Mutation notes on a 68-residue minibinder against an archaeal HEPN domain protein

The target is a HEPN domain-containing protein from Euryarchaeota, possibly just one domain of it. Everything below about structure or binding was computed from models, and nothing has been tested at the bench.

Target sequence: MFADAISEAYYAMFHAAKSLLALKDIYPKTHTGVVVQFGLQFVNEGLIEELYAKSFAKAQTKREIADYDIYYEPSKEEAESIVEDAERFLVRIKKAIDEMPKSRI

Starting binder: MTEDERIERAFEAIFGDDDELGDEEYEELREFFREYMEGGGGNDLADFALPLLYFFMDILDNVVKRLA

Predicted starting complex, target first:
Amino acid sequence: MFADAISEAYYAMFHAAKSLLALKDIYPKTHTGVVVQFGLQFVNEGLIEELYAKSFAKAQTKREIADYDIYYEPSKEEAESIVEDAERFLVRIKKAIDEMPKSRI
Amino acid sequence: MTEDERIERAFEAIFGDDDELGDEEYEELREFFREYMEGGGGNDLADFALPLLYFFMDILDNVVKRLA
């Protein structure tokens, strides 16, 4: 139940990051590639605050542990923390999309 | 790259190799994006990104309620 919440939160963050990268015509082939390119393209360029890259990487790690270790049972607090991180992340990505110049024809 | 190719590439970049979505969730997202594109959402990738974010924000809100 809580592992499912972490997975759902991570997927929301993952797809949001992929959508933002696709605006730059960047299409990483792996989950790690998405995380790395998000950091390079937005965080290192000063477009998005570093804490969001940390939240994204944390969610990826927690989700990998939940999938890899079938005996891992995350607490309610862990799940709530990751879900809150994901909510803030999506709000931040929306703001970033709103701030990006519209492509000209 | 044509608008059709850009839209298809974006769709595949977001969902094409993501086999961790369940079959039902994947088809819901695919139908959602197809309807959005056919409904005049445009060919700009920004037009996909915002509806996608709203879709996942709604999913996260439901997750929060389940955790409560």
């Amino acid at each position: 139940m809580f592992a499912d919440a972490i997975s759902e939160a991570y997927y929301a963050m993952f797809h949001a990051a992929k959508s933002l990268l696709a605006l730059k015509d960047i299409y990483p082939k792996t989950h790690t590639g998405v995380v790395v390119q998000f950091g390079l393209q937005f965080v290192n360029e000063g477009l998005i605050e570093e804490l969001y890259a940390k939240s994204f990487a944390k969610a990826q790690t927690k989700r990998e542990i939940a999938d890899y270790d079938i005996y891992y049972e995350p607490s309610k607090e862990e799940a709530e923390s990751i879900v809150e991180d994901a909510e803030r992340f999506l709000v931040r990505i929306k703001k970033a999309i709103d701030e990006m110049p519209k492509s000209r024809i | 790259m044509t608008e059709d190719e850009r839209i298809e590439r974006a769709f595949e970049a977001i969902f094409g190799d993501d086999d961790e979505l369940g079959d039902e969730e994947y088809e819901e997202l695919r139908e959602f994006f197809r309807e959005y594109m056919e409904g005049g959402g445009g060919n700009d990738l920004a037009d996909f990104a915002l509806p996608l974010l709203y879709f996942f924000m709604d999913i996260l809100d439901n997750v929060v309620k389940r955790l409560a």

The starting design sat on a mostly helical face of the target, using two of its own helices and a loop. Helix 3 did most of the apolar work. L53, F56, M57, L60, V63 and L67 ran along it, meeting target residues from A16, L90 and K94 at one end to F2, A5 and A79 at the other. L45 and A49 extended that row towards the target's A22 and I97. Helix 1 added A13, I14 and F15 around the target's H15, K18 and Y27, and the loop after it placed D18, E20 and L21 near H15 and Y11. R66 formed a salt bridge with the target's E8. Each variant below was built on the current lead, meaning the best design up to that point, and was compared with it.

1. The first variant carried L53->D and L67->S, both on binder helix 3. L53 had packed against the target's A16, L90, I93 and K94. L67 had sat among F2, A5, A79 and E80, with its backbone hydrogen-bonded to K76. Probably, L53->D with L67->S left the binder binding the target less tightly, so the starting design remained the current lead. Neither new residue was placed with confidence in the model, so its contacts can't be read. A likely reason is polarity: aspartate is charged and serine is small and polar, and both replaced leucines in largely apolar surroundings.

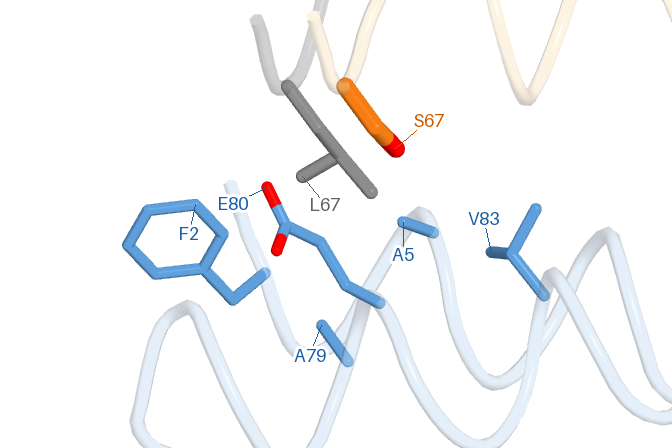
L67->S on the binder, with the old side chain in gray, the new one in orange and the target's F2, A5, A79, E80 and V83 in blue. Each close-up shows one of several predicted models, with close polar atoms joined by dashes; the text counts only contacts that most of the models share.

2. Next came A10->L on helix 1 and Y54->L on helix 3. A10 had no steady contact with the target, while Y54 packed against the target's K94. Assessed together, they gave a binder predicted to perform like the current lead, which was kept. L10 found no steady contact either, and L54 lost the one to K94. M57 also let go of V91 and K94. The contacts alone would have suggested some cost, so they don't explain the tie.

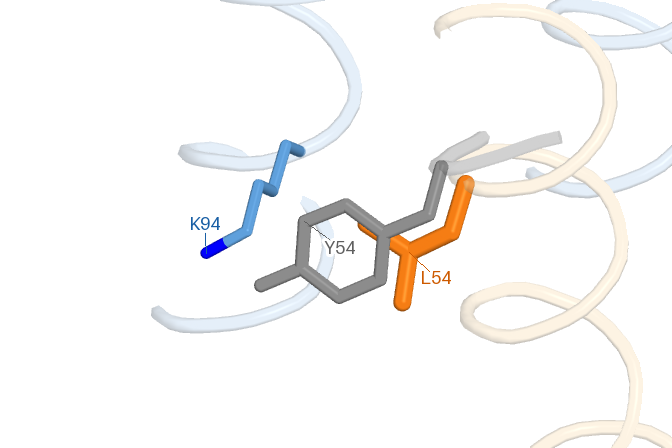
Y54->L on the binder, beside the target's K94.

3. This variant trimmed two neighbours at the far end of helix 3, V63->A and L67->A. V63 had packed on the target's A5, E8 and V83, and L67 still held its place among F2, A5, A79 and E80. The V63->A, L67->A variant was predicted to lose affinity, and the current lead stood. Neither alanine was modelled confidently. Alanine is apolar but small, so the probable problem was lost contact area, though the pair can't say which position mattered more.

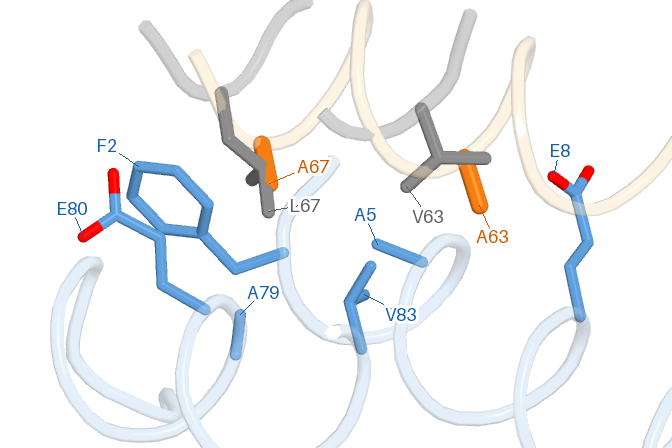
V63->A and L67->A on the binder, with the target's F2, A5, E8, A79, E80 and V83.

4. Here the mutations were R9->W on helix 1 and M57->E on helix 3. R9 had no steady target contact, and M57 packed on the target's L90, V91 and K94. The binder with both should bind the target about as avidly as the current lead, by prediction, so nothing was carried forward. W9 gained no steady contact. E57 kept L90 and K94, lost V91 and formed a salt bridge with K94, while Y54 lost its own packing on K94. The new charge pairing may have made up for the lost apolar contact.

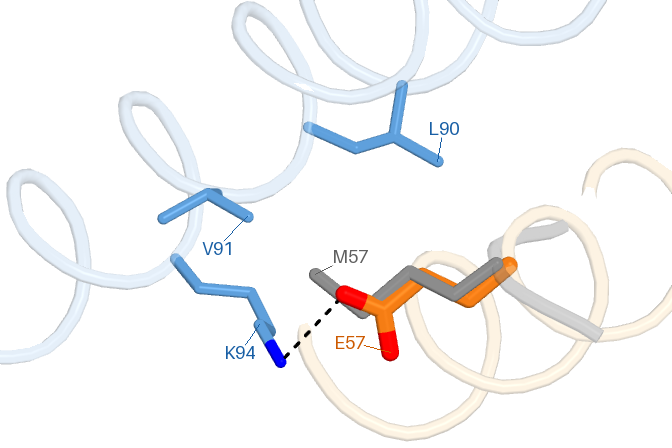
M57->E on the binder, near the target's L90, V91 and K94.

5. A46->K and L67->R put two positive charges on helix 3. A46 had made only slight contact with the target's L23, whereas L67 was packed among F2, A5, A79 and E80. Probably, A46->K with L67->R left the binder binding the target less tightly, and the current lead was unchanged. The model gave no reliable position for either side chain. Arginine is long and charged, which seems a poor match for the mostly apolar residues around position 67, even with the target's E80 nearby. The share due to A46->K is unknown.

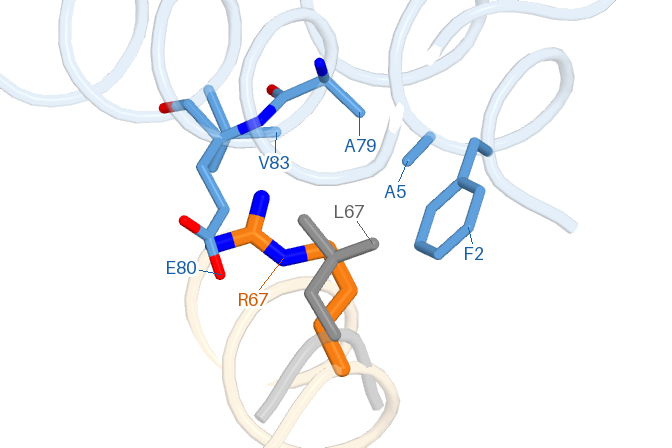
L67->R on the binder, with the target's F2, A5, A79, E80 and V83.

6. A49->L and F56->L were both on helix 3. A49 had touched only the target's I97, and F56 had packed on Y11, A12 and H15. Assessed as a pair, they gave a binder predicted to outperform the previous lead, and this variant became the current lead. L49 now reached S19, L23 and I97, while L56 gave up Y11 and picked up A16. Elsewhere, R6 gained a hydrogen bond to the backbone of L23, and E20 lost its salt bridge with R63. The larger leucine at 49 plausibly helped by covering more apolar surface, but the two mutations were never separated.

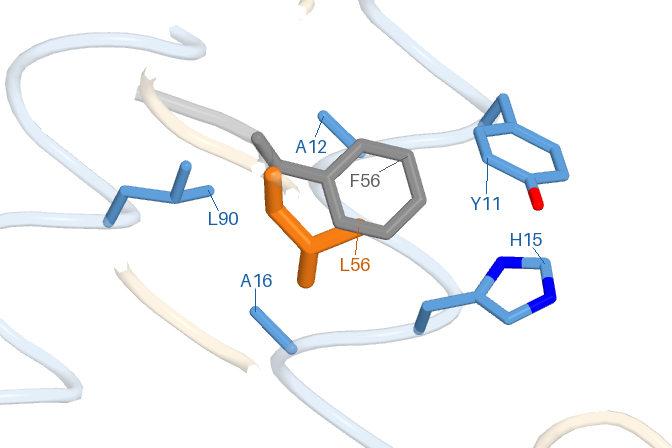
F56->L on the binder, facing the target's Y11, A12, H15, A16 and L90.

7. The next pair was F15->P, at helix 1, and L67->Y, on helix 3. F15 had packed on the target's H15, and L67 held its usual apolar site and its backbone hydrogen bond to K76. The F15->P, L67->Y variant was predicted to lose a great deal of affinity, and the current lead stayed. Neither replacement was confidently placed. Proline commonly disturbs helices and tyrosine is much bulkier than leucine, so either could have contributed.

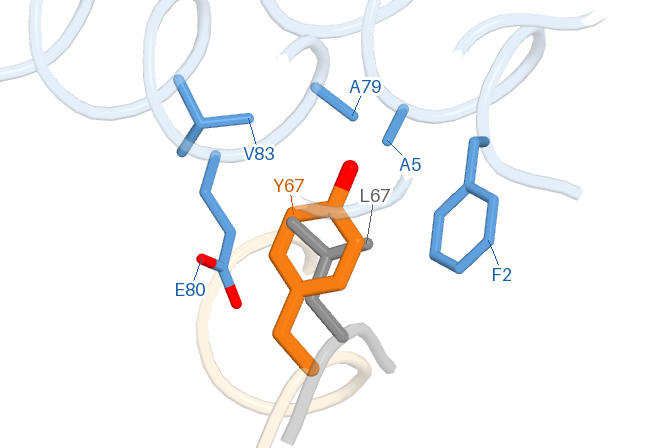
L67->Y on the binder, with the target's F2, A5, A79, E80 and V83.

8. L45->I and L49->M swapped apolar residues for apolar residues at the start of helix 3. L45 had packed on the target's A22 and L23, and L49 on S19, L23 and I97. The binder with both should bind the target about as avidly as the current lead, by prediction, so the leucines were retained. I45 kept L23 but not A22, M49 kept all three of its partners, and L52 picked up S19. Similar size and the same apolar character probably account for the tie.

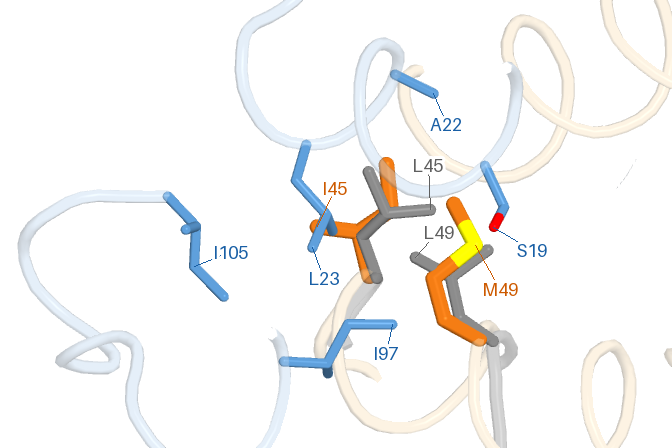
L45->I and L49->M on the binder, with the target's S19, A22, L23, I97 and I105.

9. R6->Y on helix 1 was combined with Y54->W on helix 3. R6 had been hydrogen-bonded to the backbone of the target's L23 and salt-bridged to D25, while Y54 only grazed K94. Probably, R6->Y with Y54->W left the binder binding the target less tightly, and the current lead was kept. Y6 still hydrogen-bonded to D25, but W54 had no steady contact, and R9 lost its packing on the target's Y27. Tyrosine has no positive charge to pair with D25, which is a reasonable suspect.

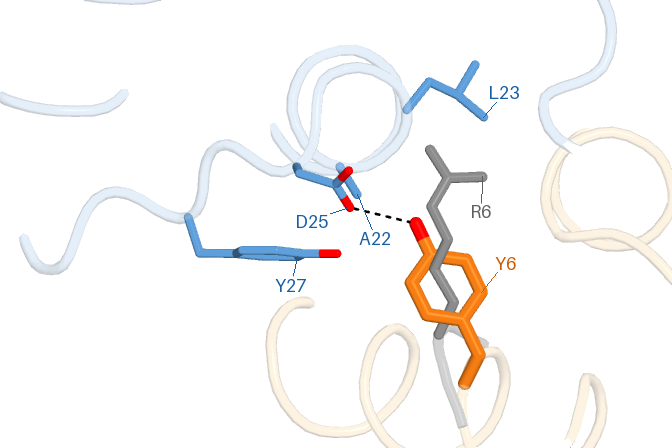
R6->Y on the binder, near the target's A22, L23, D25 and Y27.

10. A13->V and I14->Y were adjacent on helix 1. A13 had packed on the target's Y27, with a backbone hydrogen bond to K18. I14 had packed on H15, K18 and S19, with backbone hydrogen bonds to H15 and K18. Assessed together, they gave a binder predicted to underperform the current lead, which held. V13 merely brushed K18, and Y14 kept its backbone bond to K18 but now packed on A22. R6 also lost both of its bonds to L23 and D25. The bulkier side chains may have disturbed this end of the interface.

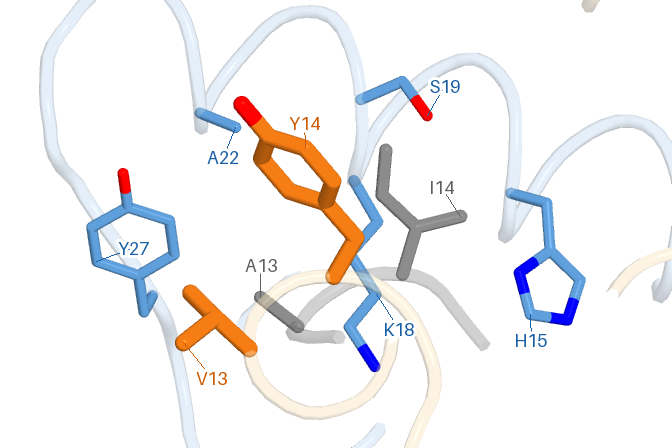
A13->V and I14->Y on the binder, with the target's H15, K18, S19, A22 and Y27.

11. This one joined A10->I on helix 1 with L60->Y on helix 3. A10 had made faint contact with the target's A22 and Y27, while L60 packed on A9, A12, A86, E87 and L90. The A10->I, L60->Y variant was predicted to lose affinity heavily, leaving the current lead in place. Neither new side chain had a trustworthy position. L60 was hemmed in by five target residues, so tyrosine's extra bulk and polar hydroxyl were probably unwelcome there.

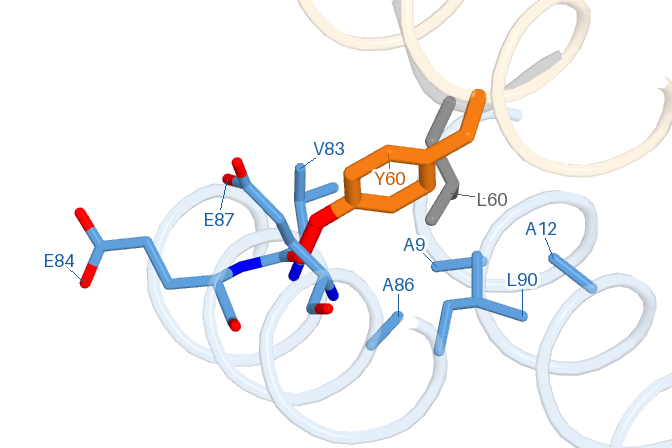
L60->Y on the binder, with the target's A9, A12, V83, E84, A86, E87 and L90.

12. Three mutations came together: F15->Y, A46->W and L60->N. F15 had packed on the target's H15, A46 had lightly touched L23, I97 and K102, and L60 had the same five partners as before. The binder with all three should bind the target far less avidly than the current lead, by prediction, and none was carried forward. None of the new side chains was modelled confidently. Asparagine is polar, and at position 60 it replaced an apolar residue with several apolar neighbours, a plausible part of the loss.

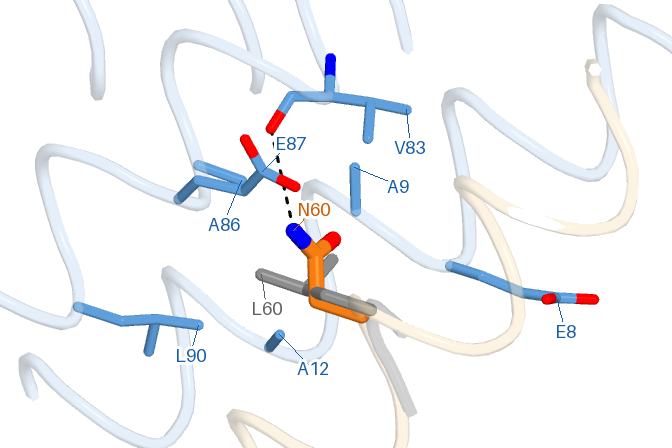
L60->N on the binder, with the target's E8, A9, A12, V83, A86, E87 and L90.

13. F15->I on helix 1 was paired with L52->A on helix 3. F15 had packed on the target's H15, and L52 had only brushed H15 and S19. Probably, F15->I with L52->A left the binder binding the target much less tightly, so the current lead remained. Neither residue could be placed reliably. Isoleucine lacks phenylalanine's aromatic ring and alanine is smaller than leucine, so lost contact is a fair guess, without knowing which mutation cost more.

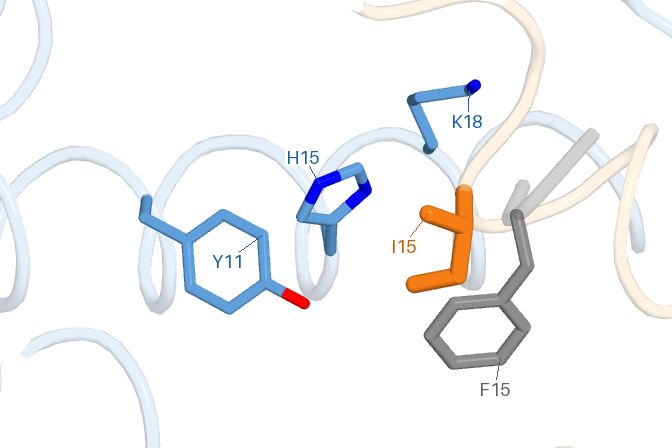
F15->I on the binder, near the target's Y11, H15 and K18.

14. L53->V and V64->A both shortened side chains on helix 3. L53 had packed on the target's A16, I93, K94 and I97, while V64 only skimmed V83 and E87. Assessed as a pair, they gave a binder predicted to outperform the previous lead, and it became the current lead. V53 kept only K94, and A64 touched the same two residues as lightly as before. Binder residues Y26, L50 and M57 gained H15, I97 and V91 respectively, while I14 and F15 lost their packing on H15. With contacts both gained and lost, the reason for the improvement isn't clear.

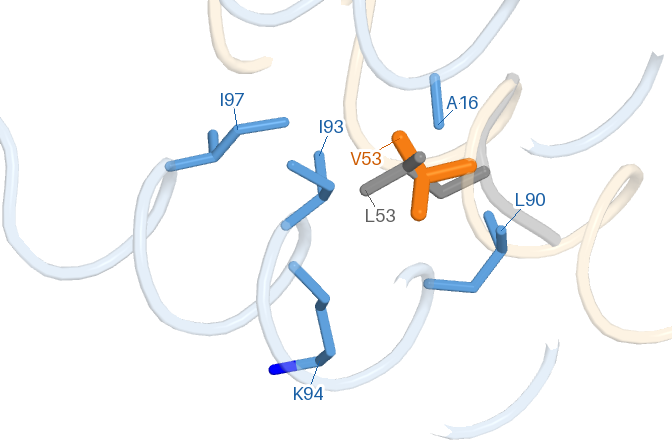
L53->V on the binder, with the target's A16, L90, I93, K94 and I97.

15. Two histidines went in, R6->H on helix 1 and Y26->H on helix 2. R6 had been hydrogen-bonded to the backbone of the target's L23 and salt-bridged to D25, and Y26 had packed on H15. The R6->H, Y26->H variant was predicted to lose affinity, and the current lead stayed. H6 only grazed A22, D25 and Y27, and H26 had no steady contact, although D18 gained a hydrogen bond to H15. Histidine is shorter than arginine and often uncharged, which fits the lost salt bridge.

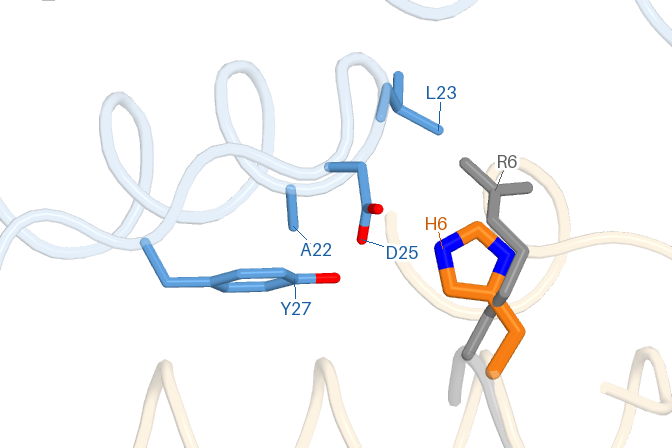
R6->H on the binder, near the target's A22, L23, D25 and Y27.

16. L49->Y and L50->E were neighbours on helix 3. L49 had packed on the target's S19 and L23, and L50 on I97. The binder with both should bind the target far less avidly than the current lead, by prediction, and it was dropped. Y49 did pack on S19, A22 and L23, but E50 lost I97 and sat close to D98, a residue of like charge. R6 also lost its bonds to L23 and D25. Repulsion between E50 and D98 is a likely contributor.

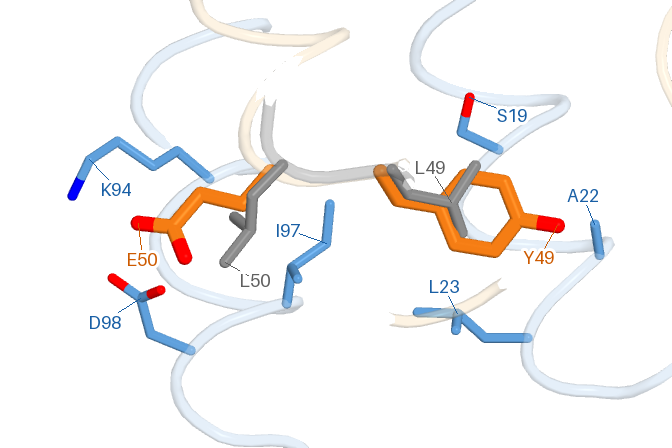
L49->Y and L50->E on the binder, with the target's S19, A22, L23, K94, I97 and D98.

17. This variant held A13->E on helix 1, G22->R in the loop and L52->I on helix 3. A13 had packed on the target's Y27 with a backbone hydrogen bond to K18, G22 had no steady contact, and L52 just reached S19. Probably, A13->E, G22->R and L52->I together left the binder binding the target more tightly, and this became the current lead. E13 kept both of A13's contacts, R22 came within light reach of E8, and I52 was unchanged. I14 and F15 regained packing on H15, while Y26 lost it. These small shifts don't show which mutation helped.

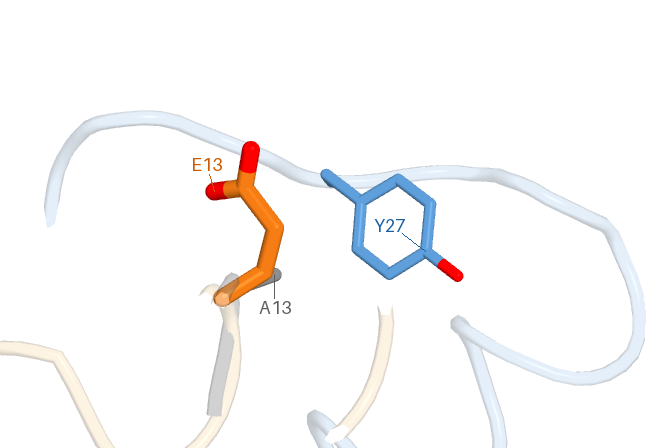
A13->E on the binder, beside the target's Y27.

18. R22->P, A46->E and Y54->R were combined. R22 had lightly touched the target's E8, A46 had skimmed L23, I97 and K102, and Y54 had packed on K94. Assessed together, they gave a binder predicted to underperform the current lead, which was kept. P22 had no steady contact, E46 packed on L23, and R54 lay close to K94. R6 lost its hydrogen bond to the backbone of L23. Placing arginine near a lysine of like charge probably hurt, though the other two mutations may have added to it.

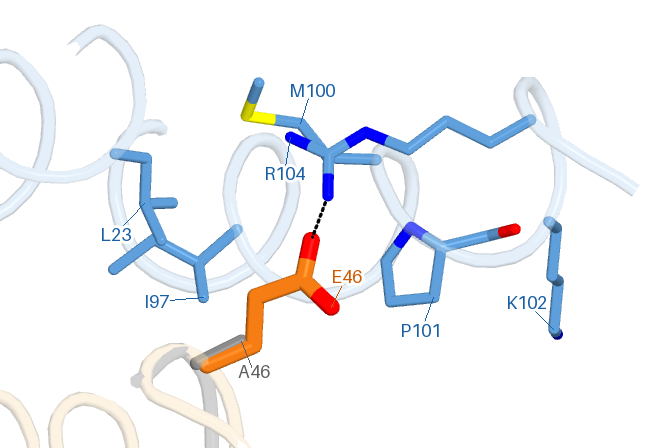
A46->E on the binder, with the target's L23, I97, M100, P101, K102 and R104.

The overall best was therefore the variant from paragraph 17. It carries A13->E, G22->R, A49->L, L52->I, L53->V, F56->L and V64->A, and is predicted to bind far better than the starting design.

Final binder: MTEDERIERAFEEIFGDDDELRDEEYEELREFFREYMEGGGGNDLADFLLPIVYFLMDILDNVAKRLA

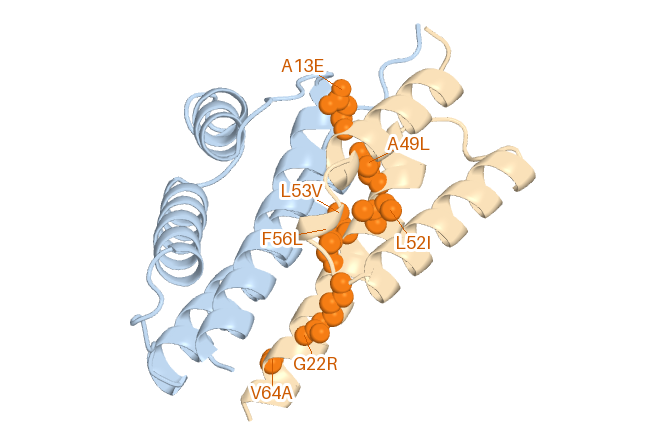
The whole final complex, with the target in pale blue, the binder in pale orange and the side chains that differ from the start as orange spheres.

So what does this target want from a binder? The predictions favor an apolar stripe along helix 3. L67, among the target's F2, A5 and A79, and L60, among A9, A12, A86 and L90, look like the anchors. Serine, alanine, arginine and tyrosine at 67 all came with losses, as did tyrosine and asparagine at 60. Each had a partner mutation, so the evidence is consistent rather than clean. Medium-sized apolar side chains look best at both.

Near the target's S19, L23 and I97, position 49 suits leucine, and methionine did about as well. Position 50 is better left apolar, since glutamate there faces D98. Position 53 accepted valine, while aspartate appeared only in a losing pair. Position 57 is more forgiving: methionine and glutamate both seem workable beside K94. At 54, tyrosine is a sound choice and leucine was tolerated, but arginine risks repulsion from K94.

On helix 1, the predictions favor arginine at 6, where it can pair with the target's D25, and phenylalanine at 15, against H15. Every replacement tried at either position came with a loss, again always in company. Position 13 took glutamate in a winning combination, though its own contribution is unknown.

In short, keep the helix 3 stripe apolar and well fitted, keep a positive charge facing D25, and avoid placing negative charge by D98 or positive charge by K94.